# Substitutions in a helical minibinder against mycobacterial Phd_YefM

The target was a Mycobacterium protein of the Phd_YefM antitoxin family, possibly a single domain of it. The site comprised short helical stretches and neighboring loop and strand residues, rich in glycine and arginine.

Target sequence: MEHTIGIGQLRGATCAYLRQVAAGESLYVKRRGRVVARIEAVPKGAPGGGTGQSVASPPHPVVVDLSHFRSHAGRYFDRVAAGESIVIVHQGGQLARISG

Starting minibinder, 93 residues: SMRLRRIIRIVINHIERIIKLLEKIDAKGGAKDEKKEDQIIAHLLNIFDLLEGEEELYGIFQSLINILNAMEDESATPKESIKAFKRVKRALQ

Computed backbone of the complex, before any changes:
């Protein structure tokens, strides 16, 4: 599987790509030839994002179900471009985090 | 095989519905239409699920991924997307 992919590739084989992420790989998502996001494993013990450890804590990530994410990925990548981060969940487990 | 022919027929039906939706978007000057875009995506996801593991149709799968990437990049007009989907439909026949 490639490590830099378009949104269409991600939608077409979502589970396979997220299994790569769960195995410790990072994925980079491109739009119009530019990398706009990174998908990586969720750090253990940080479900709402980091707290209190840095000079400025990032906003809480948007939590989205896998099926809903797959159906609306373009909109979620628009939100990531605007500075939000996304946590994908499935069956009560966190699968991945997406950030710009 | 009978299975492959059935998959091809279902994929063609989804592509035809996608083309009709794009034609409606094009008829209104290509104005953004979230409802029709969601319907197009739903059809494509059904196609991708049907094509999973079908090595004989991998070229079709890749062609559809390329069309979707262009749509997600907003680098294809509705007319260009329609033309591309029609080419895929012809390749299946």
């Amino acid at each position: 599987m490639e490590h830099t992919i378009g949104i269409g590739q991600l939608r077409g084989a979502t589970c396979a790509y997220l299994r790569q992420v769960a195995a410790g790989e990072s994925l980079y998502v491109k739009r119009r030839g530019r990398v706009v996001a990174r998908i990586e494993a969720v750090p253990k013990g940080a479900p709402g994002g980091g707290t209190g450890q840095s000079v400025a804590s990032p906003p809480h990530p948007v939590v989205v179900d896998l099926s809903h994410f797959r159906s609306h990925a373009g909109r979620y990548f628009d939100r990531v471009a605007a500075g939000e981060s996304i946590v994908i969940v499935h069956q009560g487990g966190q699968l991945a985090r997406i950030s710009g | 095989s009978m299975r492959l022919r059935r998959i091809i027929r279902i994929v063609i039906n989804h592509i035809e519905r996608i083309i009709k939706l794009l034609e409606k978007i094009d008829a209104k000057g290509g104005a953004k239409d979230e409802k029709k875009e969601d319907q197009i995506i739903a059809h494509l996801l059904n196609i991708f699920d049907l094509l999973e593991g079908e090595e004989e149709l991998y070229g079709i799968f890749q062609s559809l991924i390329n069309i979707l990437n262009a749509m997600e990049d907003e680098s294809a007009t509705p007319k260009e997307s329609i033309k591309a989907f029609k080419r895929v439909k012809r390749a299946l026949q």

The binder faced this site with its second and third helices. All structures and binding outcomes here were computed, and none came from an assay. Each design was built from, and compared with, the best so far, called the incumbent.

## The two contact helices and the loop between them

The first design, p.Ile41Trp, replaced a helix 2 isoleucine that lay against target Arg11 and Ser71. It ranked far worse than the starting sequence, and the complex could not be modelled reliably. The indole was probably too large for the space beside those residues.

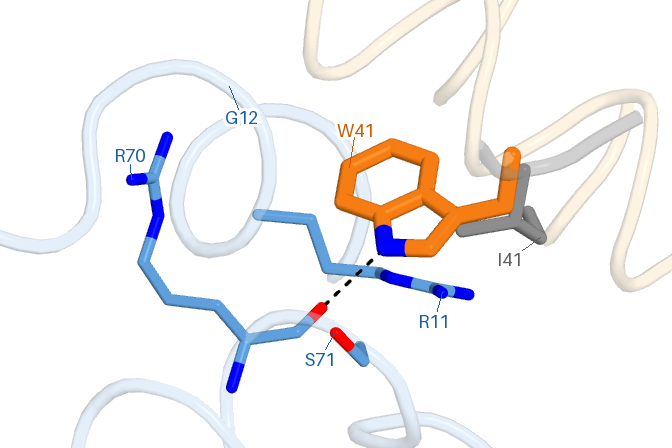
Binder p.Ile41Trp near target Arg11 and Ser71, with the old side chain gray, the new one orange and target residues blue. In every panel, a dashed line is a polar contact in that particular model; a bond that most other predictions lack is treated as absent in the text.

On helix 3, p.Asn69Ser changed a residue that hydrogen-bonded to the backbone of target Gly8. It was predicted to diminish binding. Serine only grazed target Gly8 and Gln9, and a new contact between binder Ile65 and target Gly12 did not compensate. The shorter side chain apparently could not reach far enough to keep the bond.

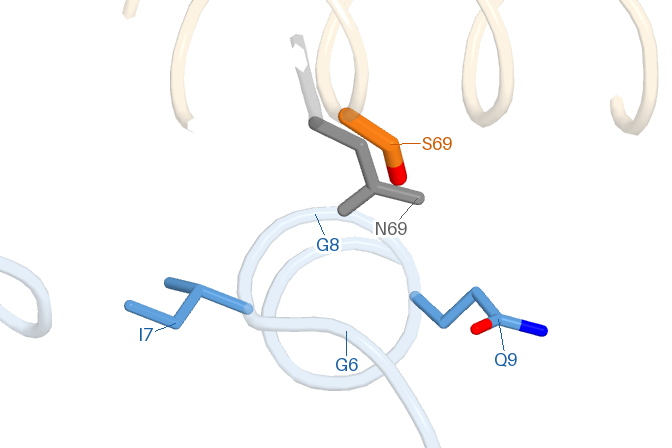
Binder p.Asn69Ser beside target Gly6, Ile7, Gly8 and Gln9.

In p.Lys28Gln + p.Glu52Tyr, a helix 1 residue and a loop residue were replaced, neither in steady contact with the target. The pair ranked better and became the incumbent. Binder Gln28 still had no consistent partner, while Tyr52 rested on target Ala13. Covering that small nonpolar side chain with a ring was a plausible source of the gain, but neither substitution was tried alone.

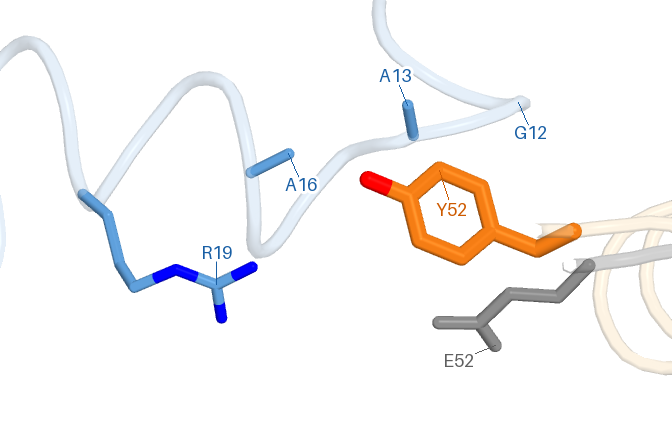
Binder p.Glu52Tyr with target Gly12, Ala13, Ala16 and Arg19.

Next came p.Asp38Glu + p.Leu45Ser on helix 2. Binder Asp38 had formed a salt bridge with target Arg75, and Leu45 had nestled against target Arg11, Arg70 and Ser71. The combination was computed to be strongly unfavorable, leaving no dependable binding geometry. Arginine has a nonpolar stem that leucine can cover and serine cannot, so lost packing was a likely cause, although this design could not separate the two changes.

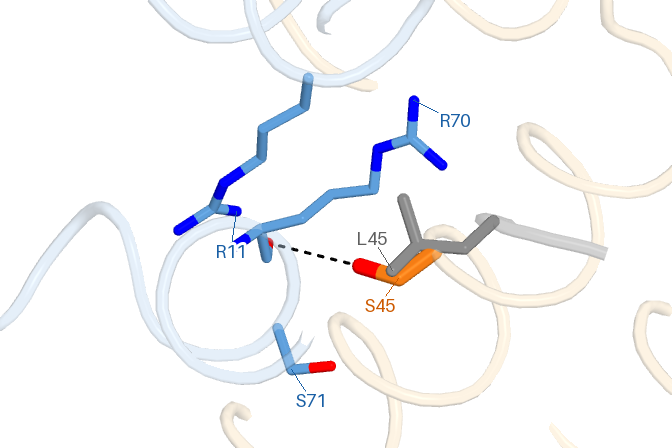
Binder p.Leu45Ser among target Arg11, Arg70 and Ser71.

The substitution p.Phe48Tyr added a hydroxyl to the ring lying over target Gly12. It ranked worse. Tyrosine kept that contact and also touched target Arg11, so the contacts alone did not explain the loss. The hydroxyl may have been partly buried without a hydrogen-bond partner.

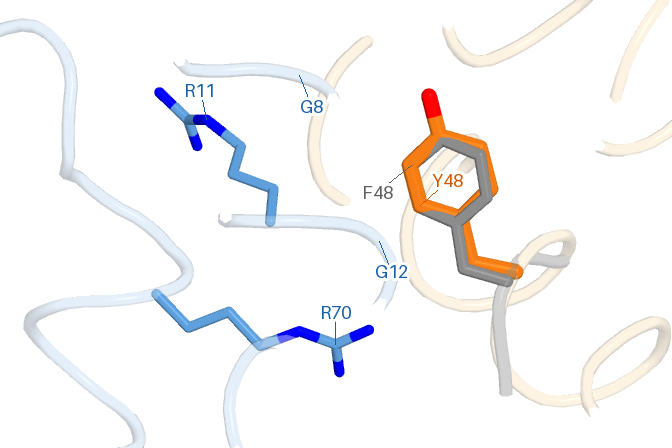
Binder p.Phe48Tyr with target Gly8, Arg11, Gly12 and Arg70.

## The acids facing target Arg11 and Arg70

Binder Glu72, on helix 3, leaned on target Ile7 and formed a salt bridge with target Arg11. Replacing it through p.Glu72Asn was predicted to diminish binding sharply. No trustworthy pose emerged, plausibly because a shorter, neutral amide could not sustain the ion pair.

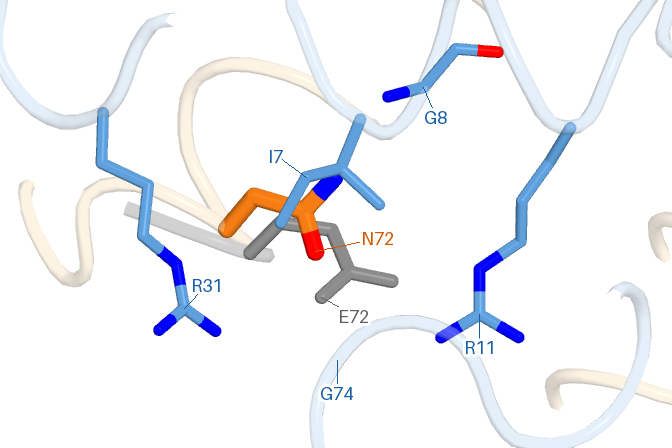
Binder p.Glu72Asn, laid onto the earlier design's pose, near target Ile7, Arg11 and Arg31.

With p.Glu72Leu, the same glutamate beside target Ile7 and Arg11 became a hydrocarbon side chain. This design also ranked far worse, and its placement was uncertain. Leucine might have suited the isoleucine, but the polar and nonpolar replacements together suggested that the negative charge mattered.

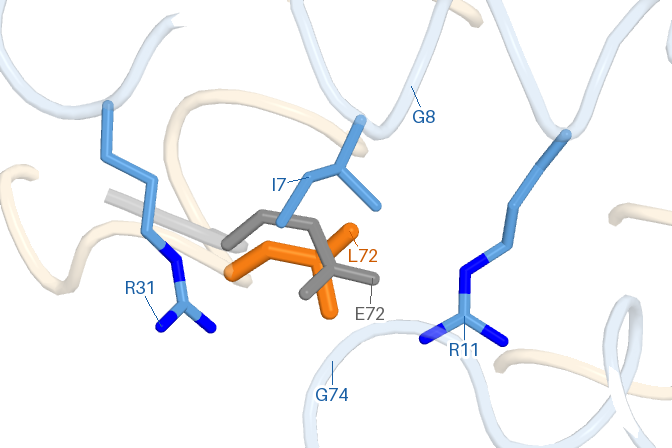
Binder p.Glu72Leu, superposed on the earlier design's pose, near target Ile7, Arg11 and Arg31.

Back on helix 2, p.Asp49Trp replaced the salt-bridge partner of target Arg70. It was expected to hurt binding severely, and no convincing complex was obtained. Tryptophan can stack on arginine, but here the missing charge, the added bulk or both probably outweighed any such benefit.

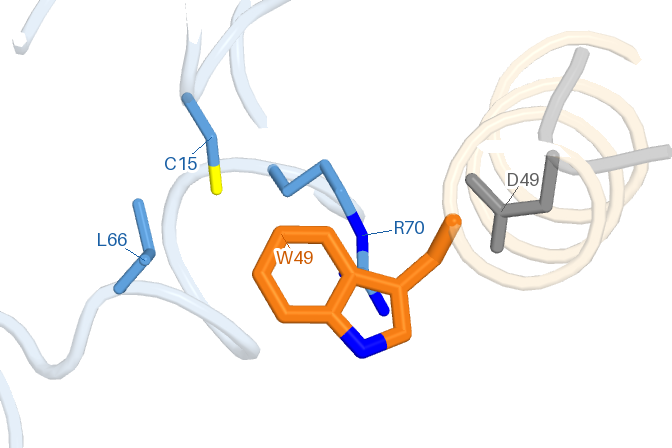
Binder p.Asp49Trp with target Cys15, Leu66 and Arg70.

## The nonpolar middle of the interface

The design p.Ile41Tyr returned to the isoleucine against target Arg11 and Ser71. It ranked far below the incumbent. Tyrosine still touched target Arg11 but had lost Ser71. Taken with the tryptophan result, this suggested a space that fitted a compact aliphatic group better than a large aromatic one.

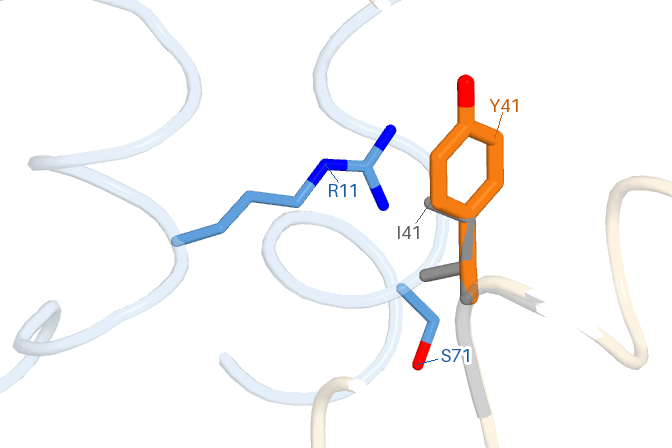
Binder p.Ile41Tyr beside target Arg11 and Ser71.

On helix 3, p.Ile65Glu put an acid where isoleucine had covered target Gly8 and Gln9. The change was computed to be unfavorable. Glutamate touched the same residues but found no salt bridge, so it probably paid for shedding water and received little in return.

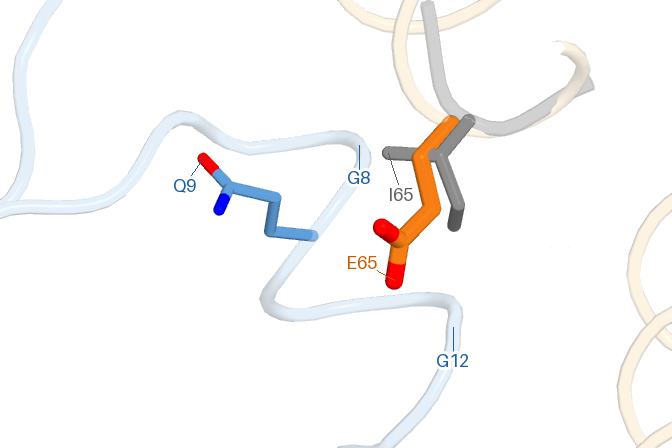
Binder p.Ile65Glu over target Gly8, Gln9 and Gly12.

The substitution p.Leu45His exchanged the leucine among target Arg11, Arg70 and Ser71 for a polar ring. Predicted binding diminished greatly. Histidine hydrogen-bonded to target Arg11 and stayed against Arg70 but lost Ser71, while binder Glu72 gained a backbone hydrogen bond to target Arg31. The new bonds apparently could not replace leucine's nonpolar fit, a reading consistent with the earlier serine design.

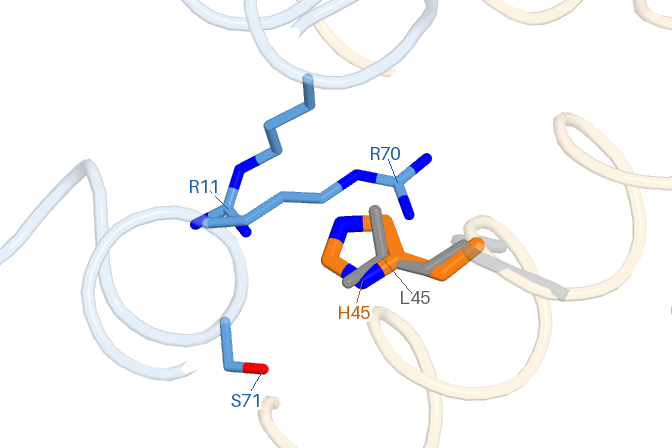
Binder p.Leu45His among target Arg11, Arg70 and Ser71.

## Helix 3 beside target Arg11 and Arg31

The design p.Glu72Asp shortened the acid that met target Ile7 and Arg11 by one methylene. It was predicted to boost binding and became the incumbent. Asp72 retained both interactions and added a backbone hydrogen bond to target Arg31, and binder Asn69 gained a bond to the backbone of target Gln9. Unlike asparagine or leucine, aspartate preserved the charge, and its shorter reach may have let the helix settle closer.

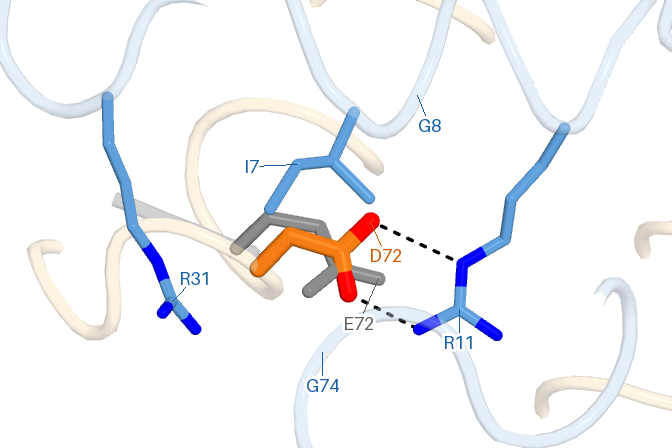
Binder p.Glu72Asp with target Ile7, Arg11 and Arg31.

One helical turn away, p.Leu68Asp placed an acid where leucine had rested on target Gly8 and Arg11. It ranked better and was carried forward. Asp68 stayed against target Gly8 and formed a salt bridge with Arg11. Binder Asp72 gave up its bridge to that arginine and traded its backbone bond to target Arg31 for a salt bridge there. Binder Phe48 now touched target Arg11, and Asn69 shifted its bond from the backbone of target Gln9 to the side chain. The gain probably came from giving each of these arginines its own acid.

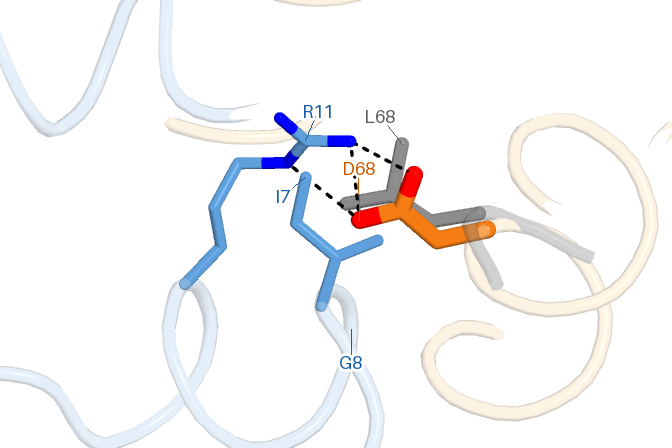
Binder p.Leu68Asp beside target Ile7, Gly8 and Arg11.

## The Arg75 edge and Gly12 patch of the target

The substitution p.Asp38Glu, now made alone, lengthened the acid paired with target Arg75. The ranking was essentially unchanged, and the incumbent stayed. Glu38 only brushed target His72 and Arg75, suggesting that this particular bridge was dispensable. That pointed toward p.Leu45Ser as the trouble in the earlier pair, though the background sequence had since changed.

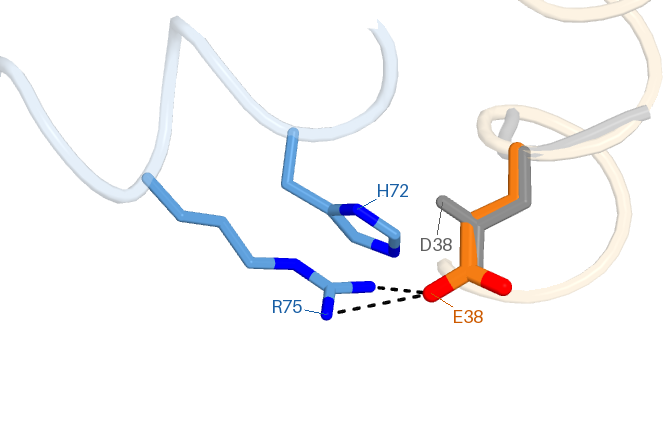
Binder p.Asp38Glu near target His72 and Arg75.

With p.Phe48Arg, a cation replaced the ring on target Arg11 and Gly12. It was computed to be highly unfavorable. The new arginine lay against target Gly12 and hydrogen-bonded to its backbone, but also pressed against the positively charged target Arg70. Repulsion and loss of the plain aromatic face likely outweighed the bond.

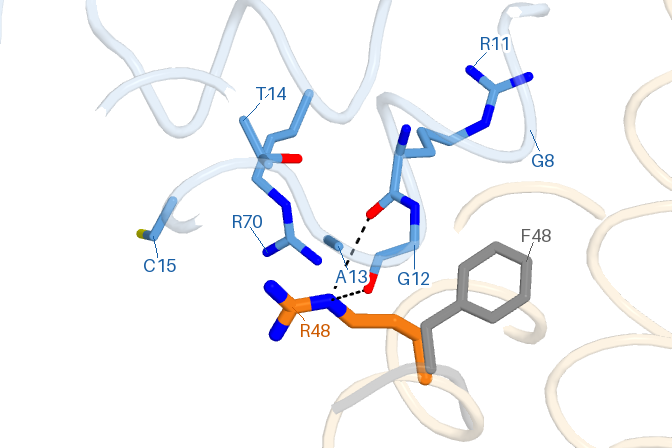
Binder p.Phe48Arg with target Arg11, Gly12 and Arg70.

The design p.Phe61His + p.Ile65Val altered helix 3, where phenylalanine had covered target Gly12 and isoleucine had covered target Gly8 and Gln9. It ranked about level with the incumbent and was not adopted. Both new residues kept those contacts, and His61 added a hydrogen bond to the backbone of target Gly12. Either both changes were tolerated or their effects cancelled.

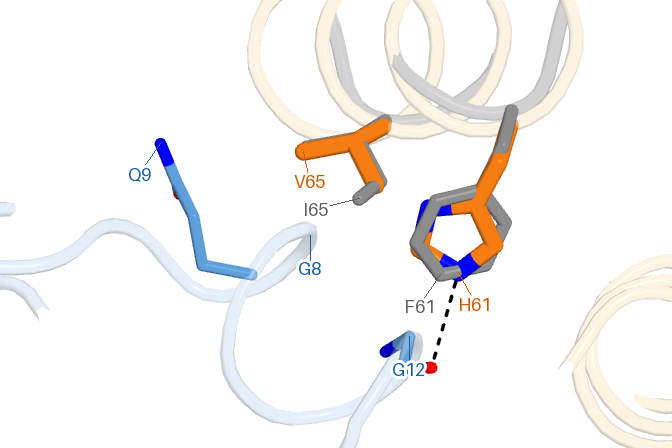
Binder p.Phe61His + p.Ile65Val over target Gly8, Gln9 and Gly12.

## The whole interface

The best design carried p.Lys28Gln + p.Glu52Tyr + p.Leu68Asp + p.Glu72Asp and ranked far better than the start. Its interface was modelled with confidence and also included a salt bridge from the unchanged binder Glu34 to target Arg75.

Final sequence: SMRLRRIIRIVINHIERIIKLLEKIDAQGGAKDEKKEDQIIAHLLNIFDLLYGEEELYGIFQSLINIDNAMDDESATPKESIKAFKRVKRALQ

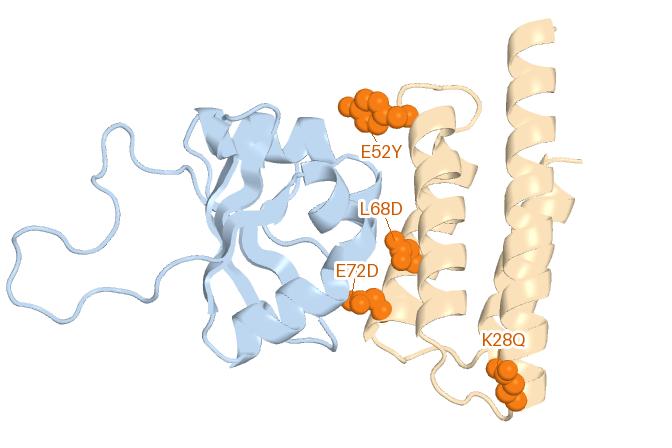
The final complex, with the target pale blue, the binder pale orange and side chains that differ from the start as orange spheres.

The predictions favored a binder with acids placed directly opposite the target's arginines: binder Asp49 for Arg70, Asp68 for Arg11 and Asp72 for Arg31. Aspartate outranked glutamate at binder position 72, whereas either served at 38. Negative charge was not welcome everywhere, since glutamate at 65, with no cationic partner, ranked worse.

Between those charges, the predictions favored compact aliphatic side chains at binder Ile41 and Leu45, an unsubstituted ring at Phe48 over target Gly12, and a nonpolar residue at 65. Binder Asn69 supplied an amide that reached the target backbone, and Tyr52 may have usefully extended the interface to target Ala13. The changes to avoid in the binder were large aromatics at 41, polar replacements at 45, a hydroxyl or positive charge at 48, shortening to serine at 69, and loss of the acid at 49 or 72.